Scientist: The target is an immunity 22 family protein from Deinococcus, with this sequence: MSLNQPDIVTLWVLRTDAPETVAALFTTPYTEDGDATPSAFMEAYRLPGYDEDFAELHLGGTAEALIQAAASTWRTLDEQALSRLPTGAWNGLYLLSGQAGDEWTAPERRPPMPHGEVQIGEVVFRLVDSCHVLVRP

The binder is a nanobody, which starts as: QLQLVESGGGLVQPGGSLRLSCEASGSSFRGYVMAWYRQAPGKQRELVAWISSGGYPDYADSVKGRFTISRDNAKNTVYLQMNSLRPEDTAIYYCAAFSVRPGSNENHWGKGTPVTVSS

Structure prediction before any mutation:
Amino acid sequence: MSLNQPDIVTLWVLRTDAPETVAALFTTPYTEDGDATPSAFMEAYRLPGYDEDFAELHLGGTAEALIQAAASTWRTLDEQALSRLPTGAWNGLYLLSGQAGDEWTAPERRPPMPHGEVQIGEVVFRLVDSCHVLVRP
Amino acid sequence: QLQLVESGGGLVQPGGSLRLSCEASGSSFRGYVMAWYRQAPGKQRELVAWISSGGYPDYADSVKGRFTISRDNAKNTVYLQMNSLRPEDTAIYYCAAFSVRPGSNENHWGKGTPVTVSS
């Protein structure tokens, strides 16, 4: 018998006219010694390294439609995210699952994550929130 | 390796229509965003339309209402229906496929198909 599992999804919306540039914003370059360095996204949002296997990038259409599609995996994501969706012509999502999301988005975090629109390359991001969801096994 | 081949370009009068096709081969394009770009002489390549792996389209303002992008996963093919063509639509049209895996640098481009809109 499968039961839905609680999890946290940290959600960003994005807007771009240059979709070919988006995936590379998450590249973690390596030094000559083989150590990963922060991606442009990690630097902009002051995030520690995280496992890319827990990240999803969705591009095209509207953020509303993309959130609805993602809610098939993360139950209640649509209910939480759509009511908090900032105005704008958002055409992509970045989702990062994991319990650390509450820590990253906490208002007492120092330094705090940037609030509002953040431009990284040709892409404008905006943090929506960390959402407490149920994951179908 | 994913390879993209465009077809359907040609000469057409203003107000006319063309349908461009882009067939992918070498592997499945299911996990890619598919896009059409165009480049007129002396200008930078610009995005015209794109469609998510799940089939959600988006368009440049200059073509909204006139162009329609679609994909047929069974045929590994993406289309651009171009209606109400104008001389400023004259360009080489390129098909592109972009990975949506975070951190990927995987981008694939076709060789282009010329479109000329002229009296």

Where do they meet?

Colleague: Every structure and outcome here is a computed prediction, and none is an experimental measurement. Numbering runs sequentially along each chain, without an antibody scheme.

The site combines a helix with neighboring strands and loops. At the helix, binder L47, W50 and F98 gather around target P19, while binder Y37 and N107 hydrogen-bond to target E20. The backbone of binder G103 bonds to target A23 and T27. On the strands, binder V33, W50 and V100 cover target L59, and binder P102 nestles among target F26, A55, L57 and Y94.

Scientist: Taking that as the baseline, what does P57N in CDR2 do?

Colleague: The modelled interface deteriorates, so proline stays. It only grazes target G61, yet the asparagine variant cannot be placed reliably. Contacts hardly explain this; proline's restricted backbone may help shape the loop.

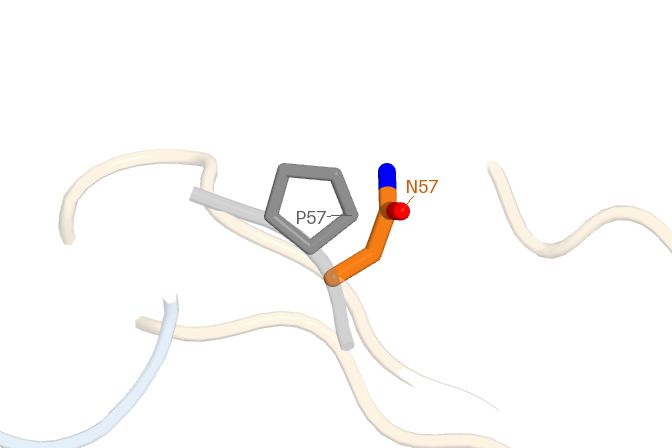
P57N, with no target residue near enough to draw; close-ups show the old side chain in gray, the new in orange and target residues in blue. In every panel, a dashed line is a polar contact in that particular model; the text follows the consensus of the predictions, so the two can differ.

Scientist: What about W50L/P102K, in CDR2 and CDR3?

Colleague: The interface deteriorates in the model, and neither change is kept. Binder W50 spans target P19, L59, G60 and N91, and P102 occupies a largely hydrophobic patch, but the variant has no dependable binding position. Leucine offers less surface, and lysine would bring charge among nonpolar groups. Either could be responsible.

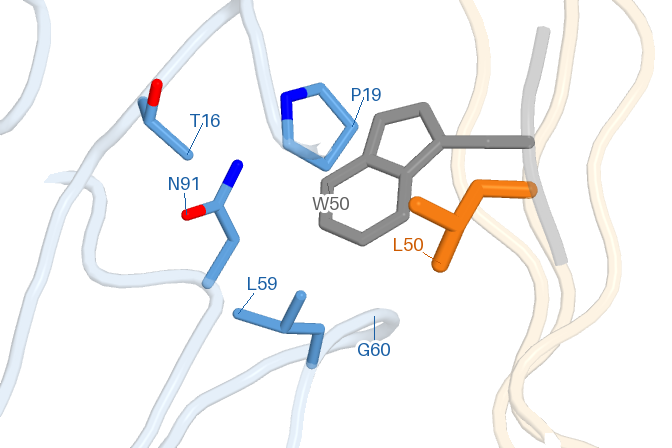
W50L with target T16, P19, L59, G60 and N91.

Scientist: And G31L in CDR1?

Colleague: The modelled interface is essentially unchanged, and the baseline keeps glycine. Neither residue makes lasting contact with the target, so the added hydrophobic side chain presumably has nothing to bury itself against.

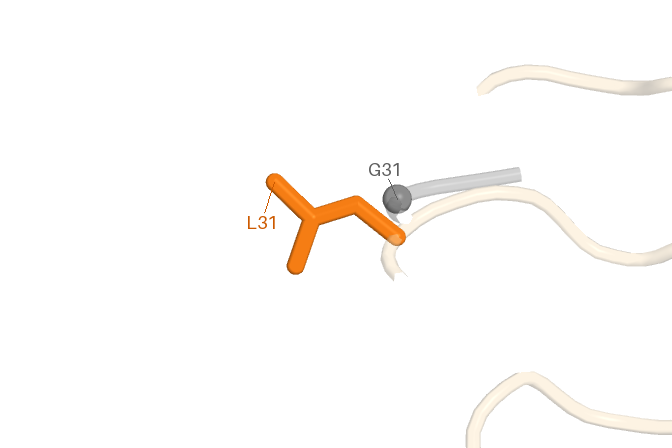
G31L, with no target residue close enough to show.

Scientist: How does D58N in CDR2 fare?

Colleague: It improves the modelled interface and joins the baseline. Aspartate only brushes target N91, whereas asparagine lies against target G60 and G61 and hydrogen-bonds to the G61 backbone. Binder Y56 also gains a backbone-to-backbone bond with that glycine. A neutral amide can donate a hydrogen bond, which aspartate normally cannot, and that probably suits this stretch of exposed backbone.

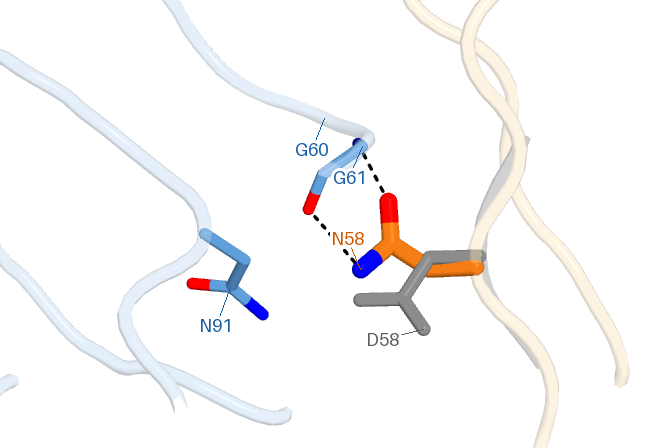
D58N beside target G60, G61 and N91.

Scientist: What happens with N107H in CDR3?

Colleague: The predicted interface holds about level, so asparagine remains. Histidine preserves the hydrogen bond to the backbone of target E20 and adds packing against that residue. Meanwhile, binder N58 loses its packing with target G61, as does binder F98 with target P19. The gain and losses may cancel.

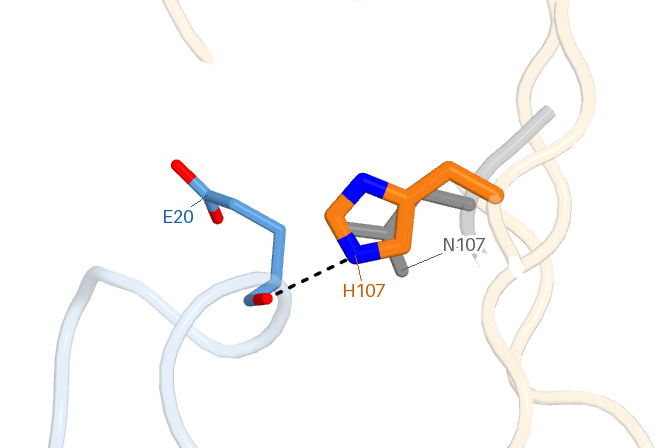
N107H next to target E20.

Scientist: Staying in CDR3, what about V100F?

Colleague: The modelled interface deteriorates sharply, and the change is dropped. Valine rests against target L59, while with phenylalanine no convincing complex emerges. Both are hydrophobic, so the likely difficulty is fitting a large ring against the strand.

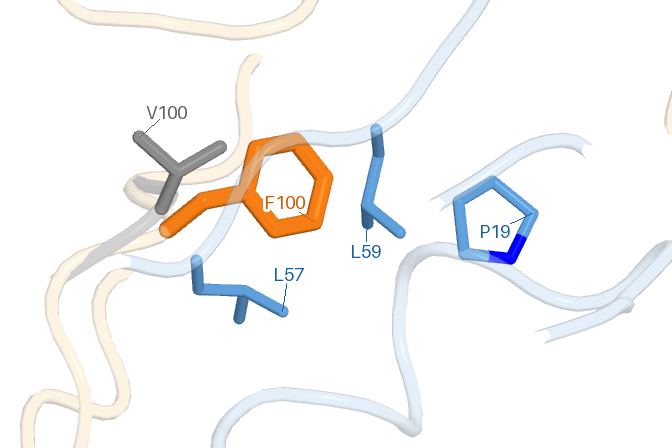
V100F with target P19, L57 and L59.

Scientist: And F98M, in the same loop?

Colleague: There is little difference in the modelled interface, and F98 stays in the baseline. Methionine meets target P19 and E20 just as phenylalanine does, and binder Y37 picks up packing against E20. This suggests that the contact does not require an aromatic ring.

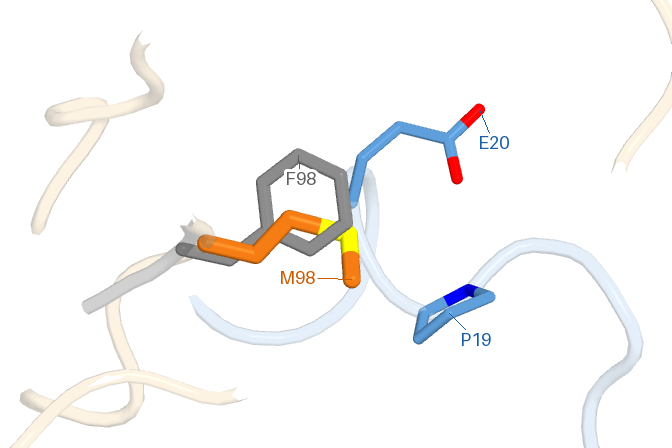
F98M beside target P19 and E20.

Scientist: What comes of N58P/S104G, across CDR2 and CDR3?

Colleague: A large deterioration of the modelled interface, so both are discarded. Binder N58 bonds to target G61, and S104 only skims target A23 and A24; the variant has no reliable placement. Proline removes the amide and constrains the backbone, while glycine may loosen CDR3. The lost amide is a plausible cause, but this round cannot separate the changes.

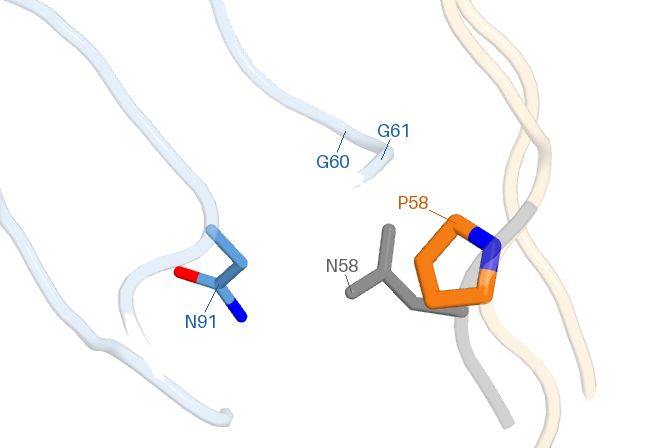
N58P with target G60, G61 and N91.

Scientist: What does Y56G do in CDR2?

Colleague: The modelled interface improves, and G56 is carried forward with N58. Tyrosine's contact with target A65 disappears, as does binder N58's packing against target G61, but the backbone bond from position 56 to G61 survives. The contacts alone don't explain the gain. Glycine may let the loop make that bond with less strain.

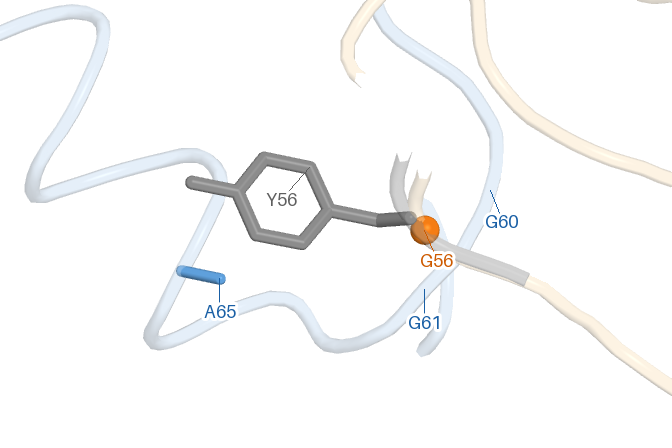
Y56G with target G60, G61 and A65.

Scientist: How about V33M in CDR1?

Colleague: Here the modelled interface deteriorates badly, so valine is retained. Valine sits against target L59, but methionine reaches to P19 instead. Binder V100 loses target L57 and L59, and binder S52 loses target G60. A new salt bridge from binder R101 to target D53 does not compensate. The longer side chain seems to shift the nanobody off the hydrophobic strand.

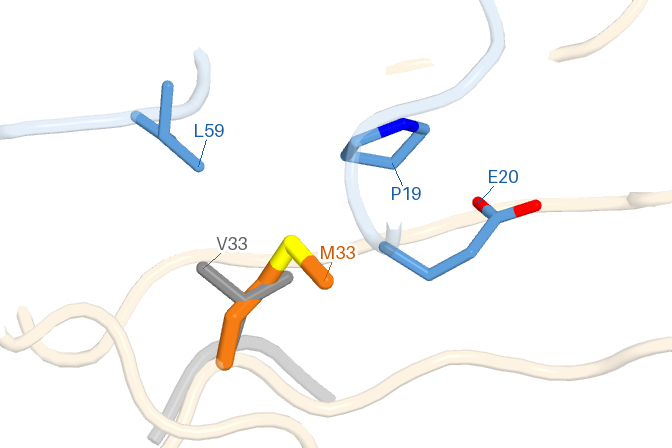
V33M among target P19, E20 and L59.

Scientist: Back in CDR2, what about G56T?

Colleague: It makes the predicted interface deteriorate severely, and glycine stays. Threonine touches target G61, but the backbone hydrogen bond is gone. Tyrosine and glycine both support that bond, so size alone is an unlikely explanation. Threonine branches right beside the backbone and may disfavor the conformation the bond needs.

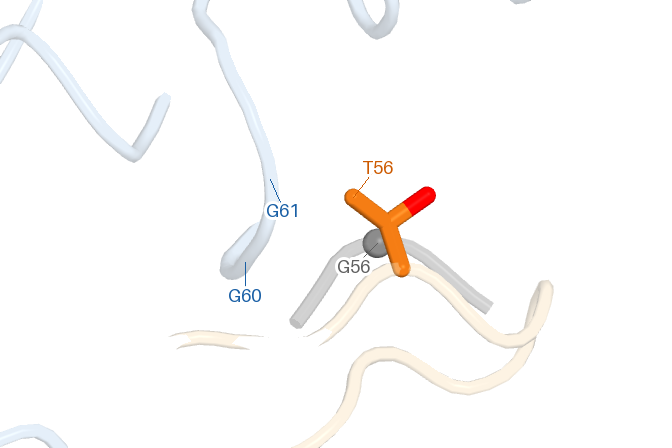
G56T beside target G60 and G61.

Scientist: And the CDR3 pair S99D/N105T?

Colleague: With those, the modelled interface deteriorates, and neither is adopted. Binder position 99 still has only glancing contact with target A23, and position 105 with A24 and now T27. The clearer difference is that binder G103 loses its backbone bond to target T27. Either change might reshape the loop, so even peripheral residues may matter by positioning their neighbors.

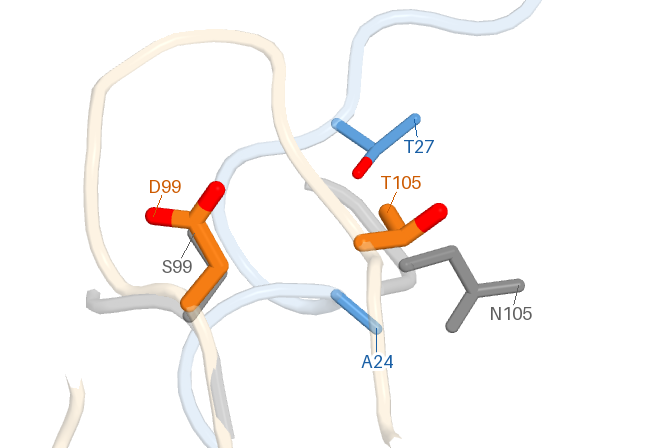
S99D/N105T with target A24 and T27.

Scientist: What is the result of N58L in CDR2?

Colleague: The modelled interface deteriorates greatly, leaving N58 in place. Asparagine lies against target G60 and bonds to the G61 backbone, while the leucine variant finds no well-defined position. Leucine is similar in size but has no polar group, which supports the inference that the amide's hydrogen bonding matters here.

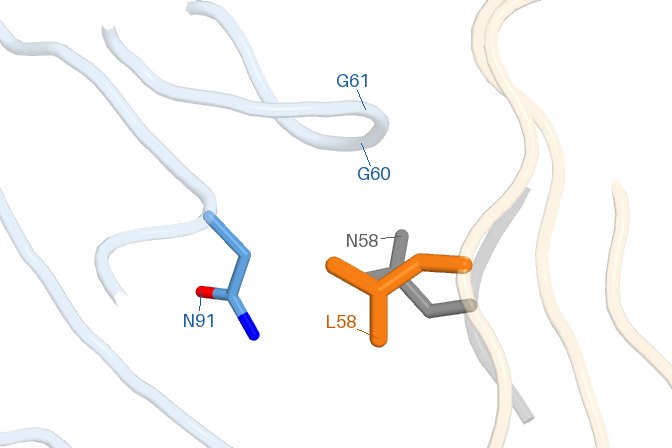
N58L near target G60, G61 and N91.

Scientist: How does W50M/F98V turn out, in CDR2 and CDR3?

Colleague: Together they improve the modelled interface, and both enter the baseline. Binder M50 keeps target P19, G60 and N91 but gives up L59, and V98 still meets P19 and E20. Packing is also gained between binder Y37 and target E20, binder L47 and target D17, and binder N58 and target G61. Smaller side chains may let the surfaces settle closer, though this round cannot credit either change alone.

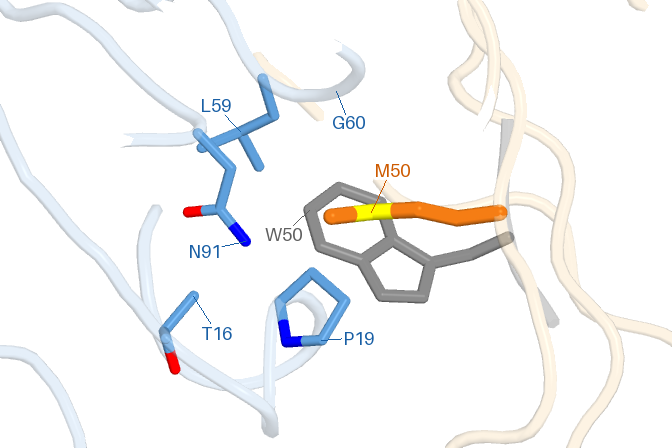
W50M with target T16, P19, L59, G60 and N91.

Scientist: What if V98F restores the phenylalanine, with M50 still present?

Colleague: The interface deteriorates markedly in the prediction, so V98 stays. Either residue contacts target P19 and E20, but with phenylalanine, binder framework residue W109 no longer lies against E20. Valine therefore matters alongside M50, perhaps because it leaves room for the target helix to approach the framework.

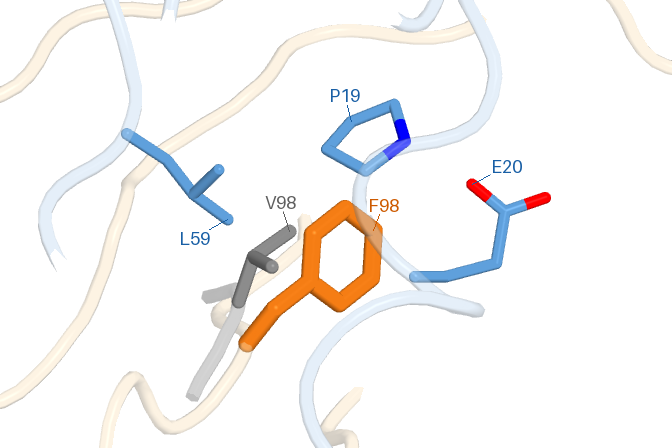
V98F with target P19, E20 and L59.

Scientist: And V100Y, nearby in CDR3?

Colleague: The modelled interface deteriorates, and the baseline is unaltered. Tyrosine touches target L57 and L59 just as valine does, so the contacts give no clear reason. Taken with V100F on an earlier baseline, it suggests that a compact aliphatic group fits these leucines better than a ring.

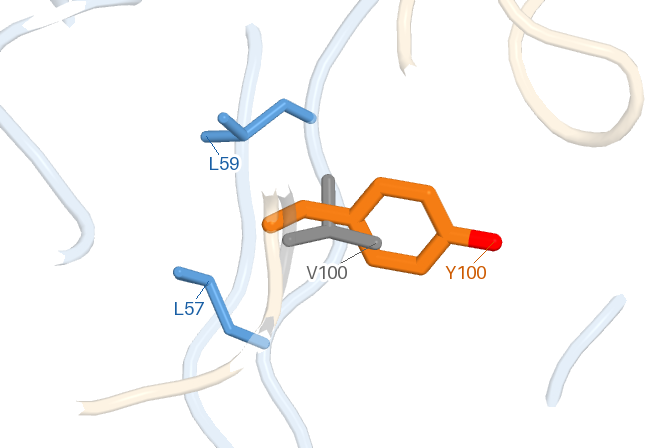
V100Y beside target L57 and L59.

Scientist: What does V98Y do?

Colleague: It causes a steep deterioration of the modelled interface and is not kept. Valine fits against target P19 and E20, whereas tyrosine yields no trustworthy arrangement. As with phenylalanine in this background, the ring probably crowds the helix, and its hydroxyl would need a partner if buried.

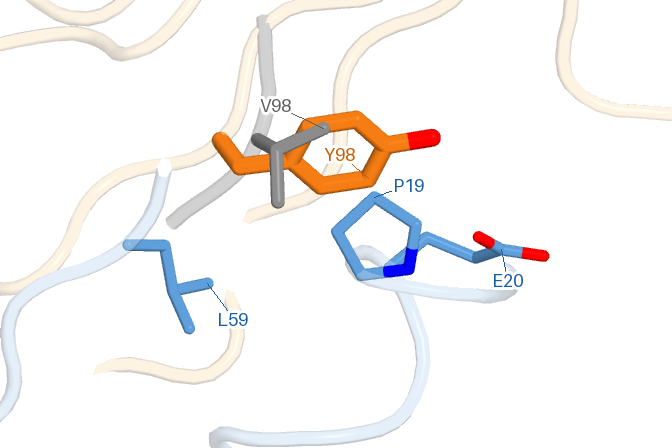
V98Y laid onto the earlier design's pose, with target P19, E20 and L59.

Scientist: Which design ranks highest overall?

Colleague: The one carrying W50M/Y56G/D58N/F98V. Its interface is confidently predicted and greatly improved over the start. Its sequence is: QLQLVESGGGLVQPGGSLRLSCEASGSSFRGYVMAWYRQAPGKQRELVAMISSGGGPNYADSVKGRFTISRDNAKNTVYLQMNSLRPEDTAIYYCAAVSVRPGSNENHWGKGTPVTVSS

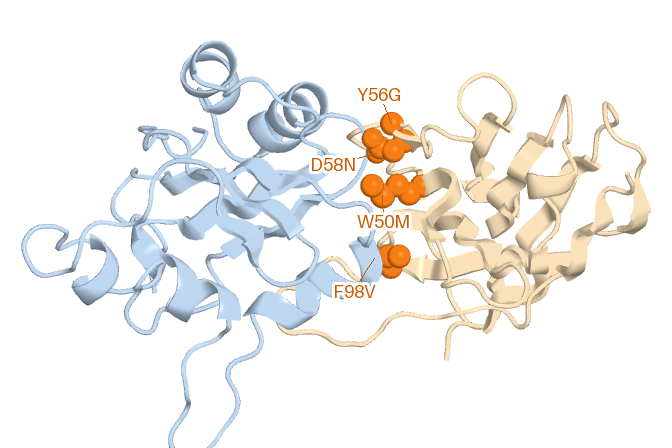
The whole final complex, with the target pale blue, the binder pale orange and side chains that differ from the start as orange spheres.

Scientist: So what does this target want from a binder?

Colleague: The predictions favor modestly sized hydrophobic side chains at the center: binder V33 and V100 against the strand bearing target L57 and L59, and the combination of binder M50 and V98 around target P19. Binder L47 adds contact with target D17 and P19, while binder P102 sits among target F26, L57 and Y94.

Around that center, they favor hydrogen bonds, many to the target's backbone. Target G61 is best served by a flexible glycine at binder position 56 and a neutral amide at 58. Binder G103 bonds to target A23 and T27, and binder Y37 and N107 bond to target E20, with W109 packed alongside. Histidine does about as well at 107.

They disfavor a longer side chain at binder position 33, aromatic rings at 100 or, alongside M50, at 98, threonine at 56, and aspartate or leucine at 58. They also suggest keeping P57 and taking care with the CDR3 residues around G103, since side chains that scarcely reach the target may still hold a loop in shape.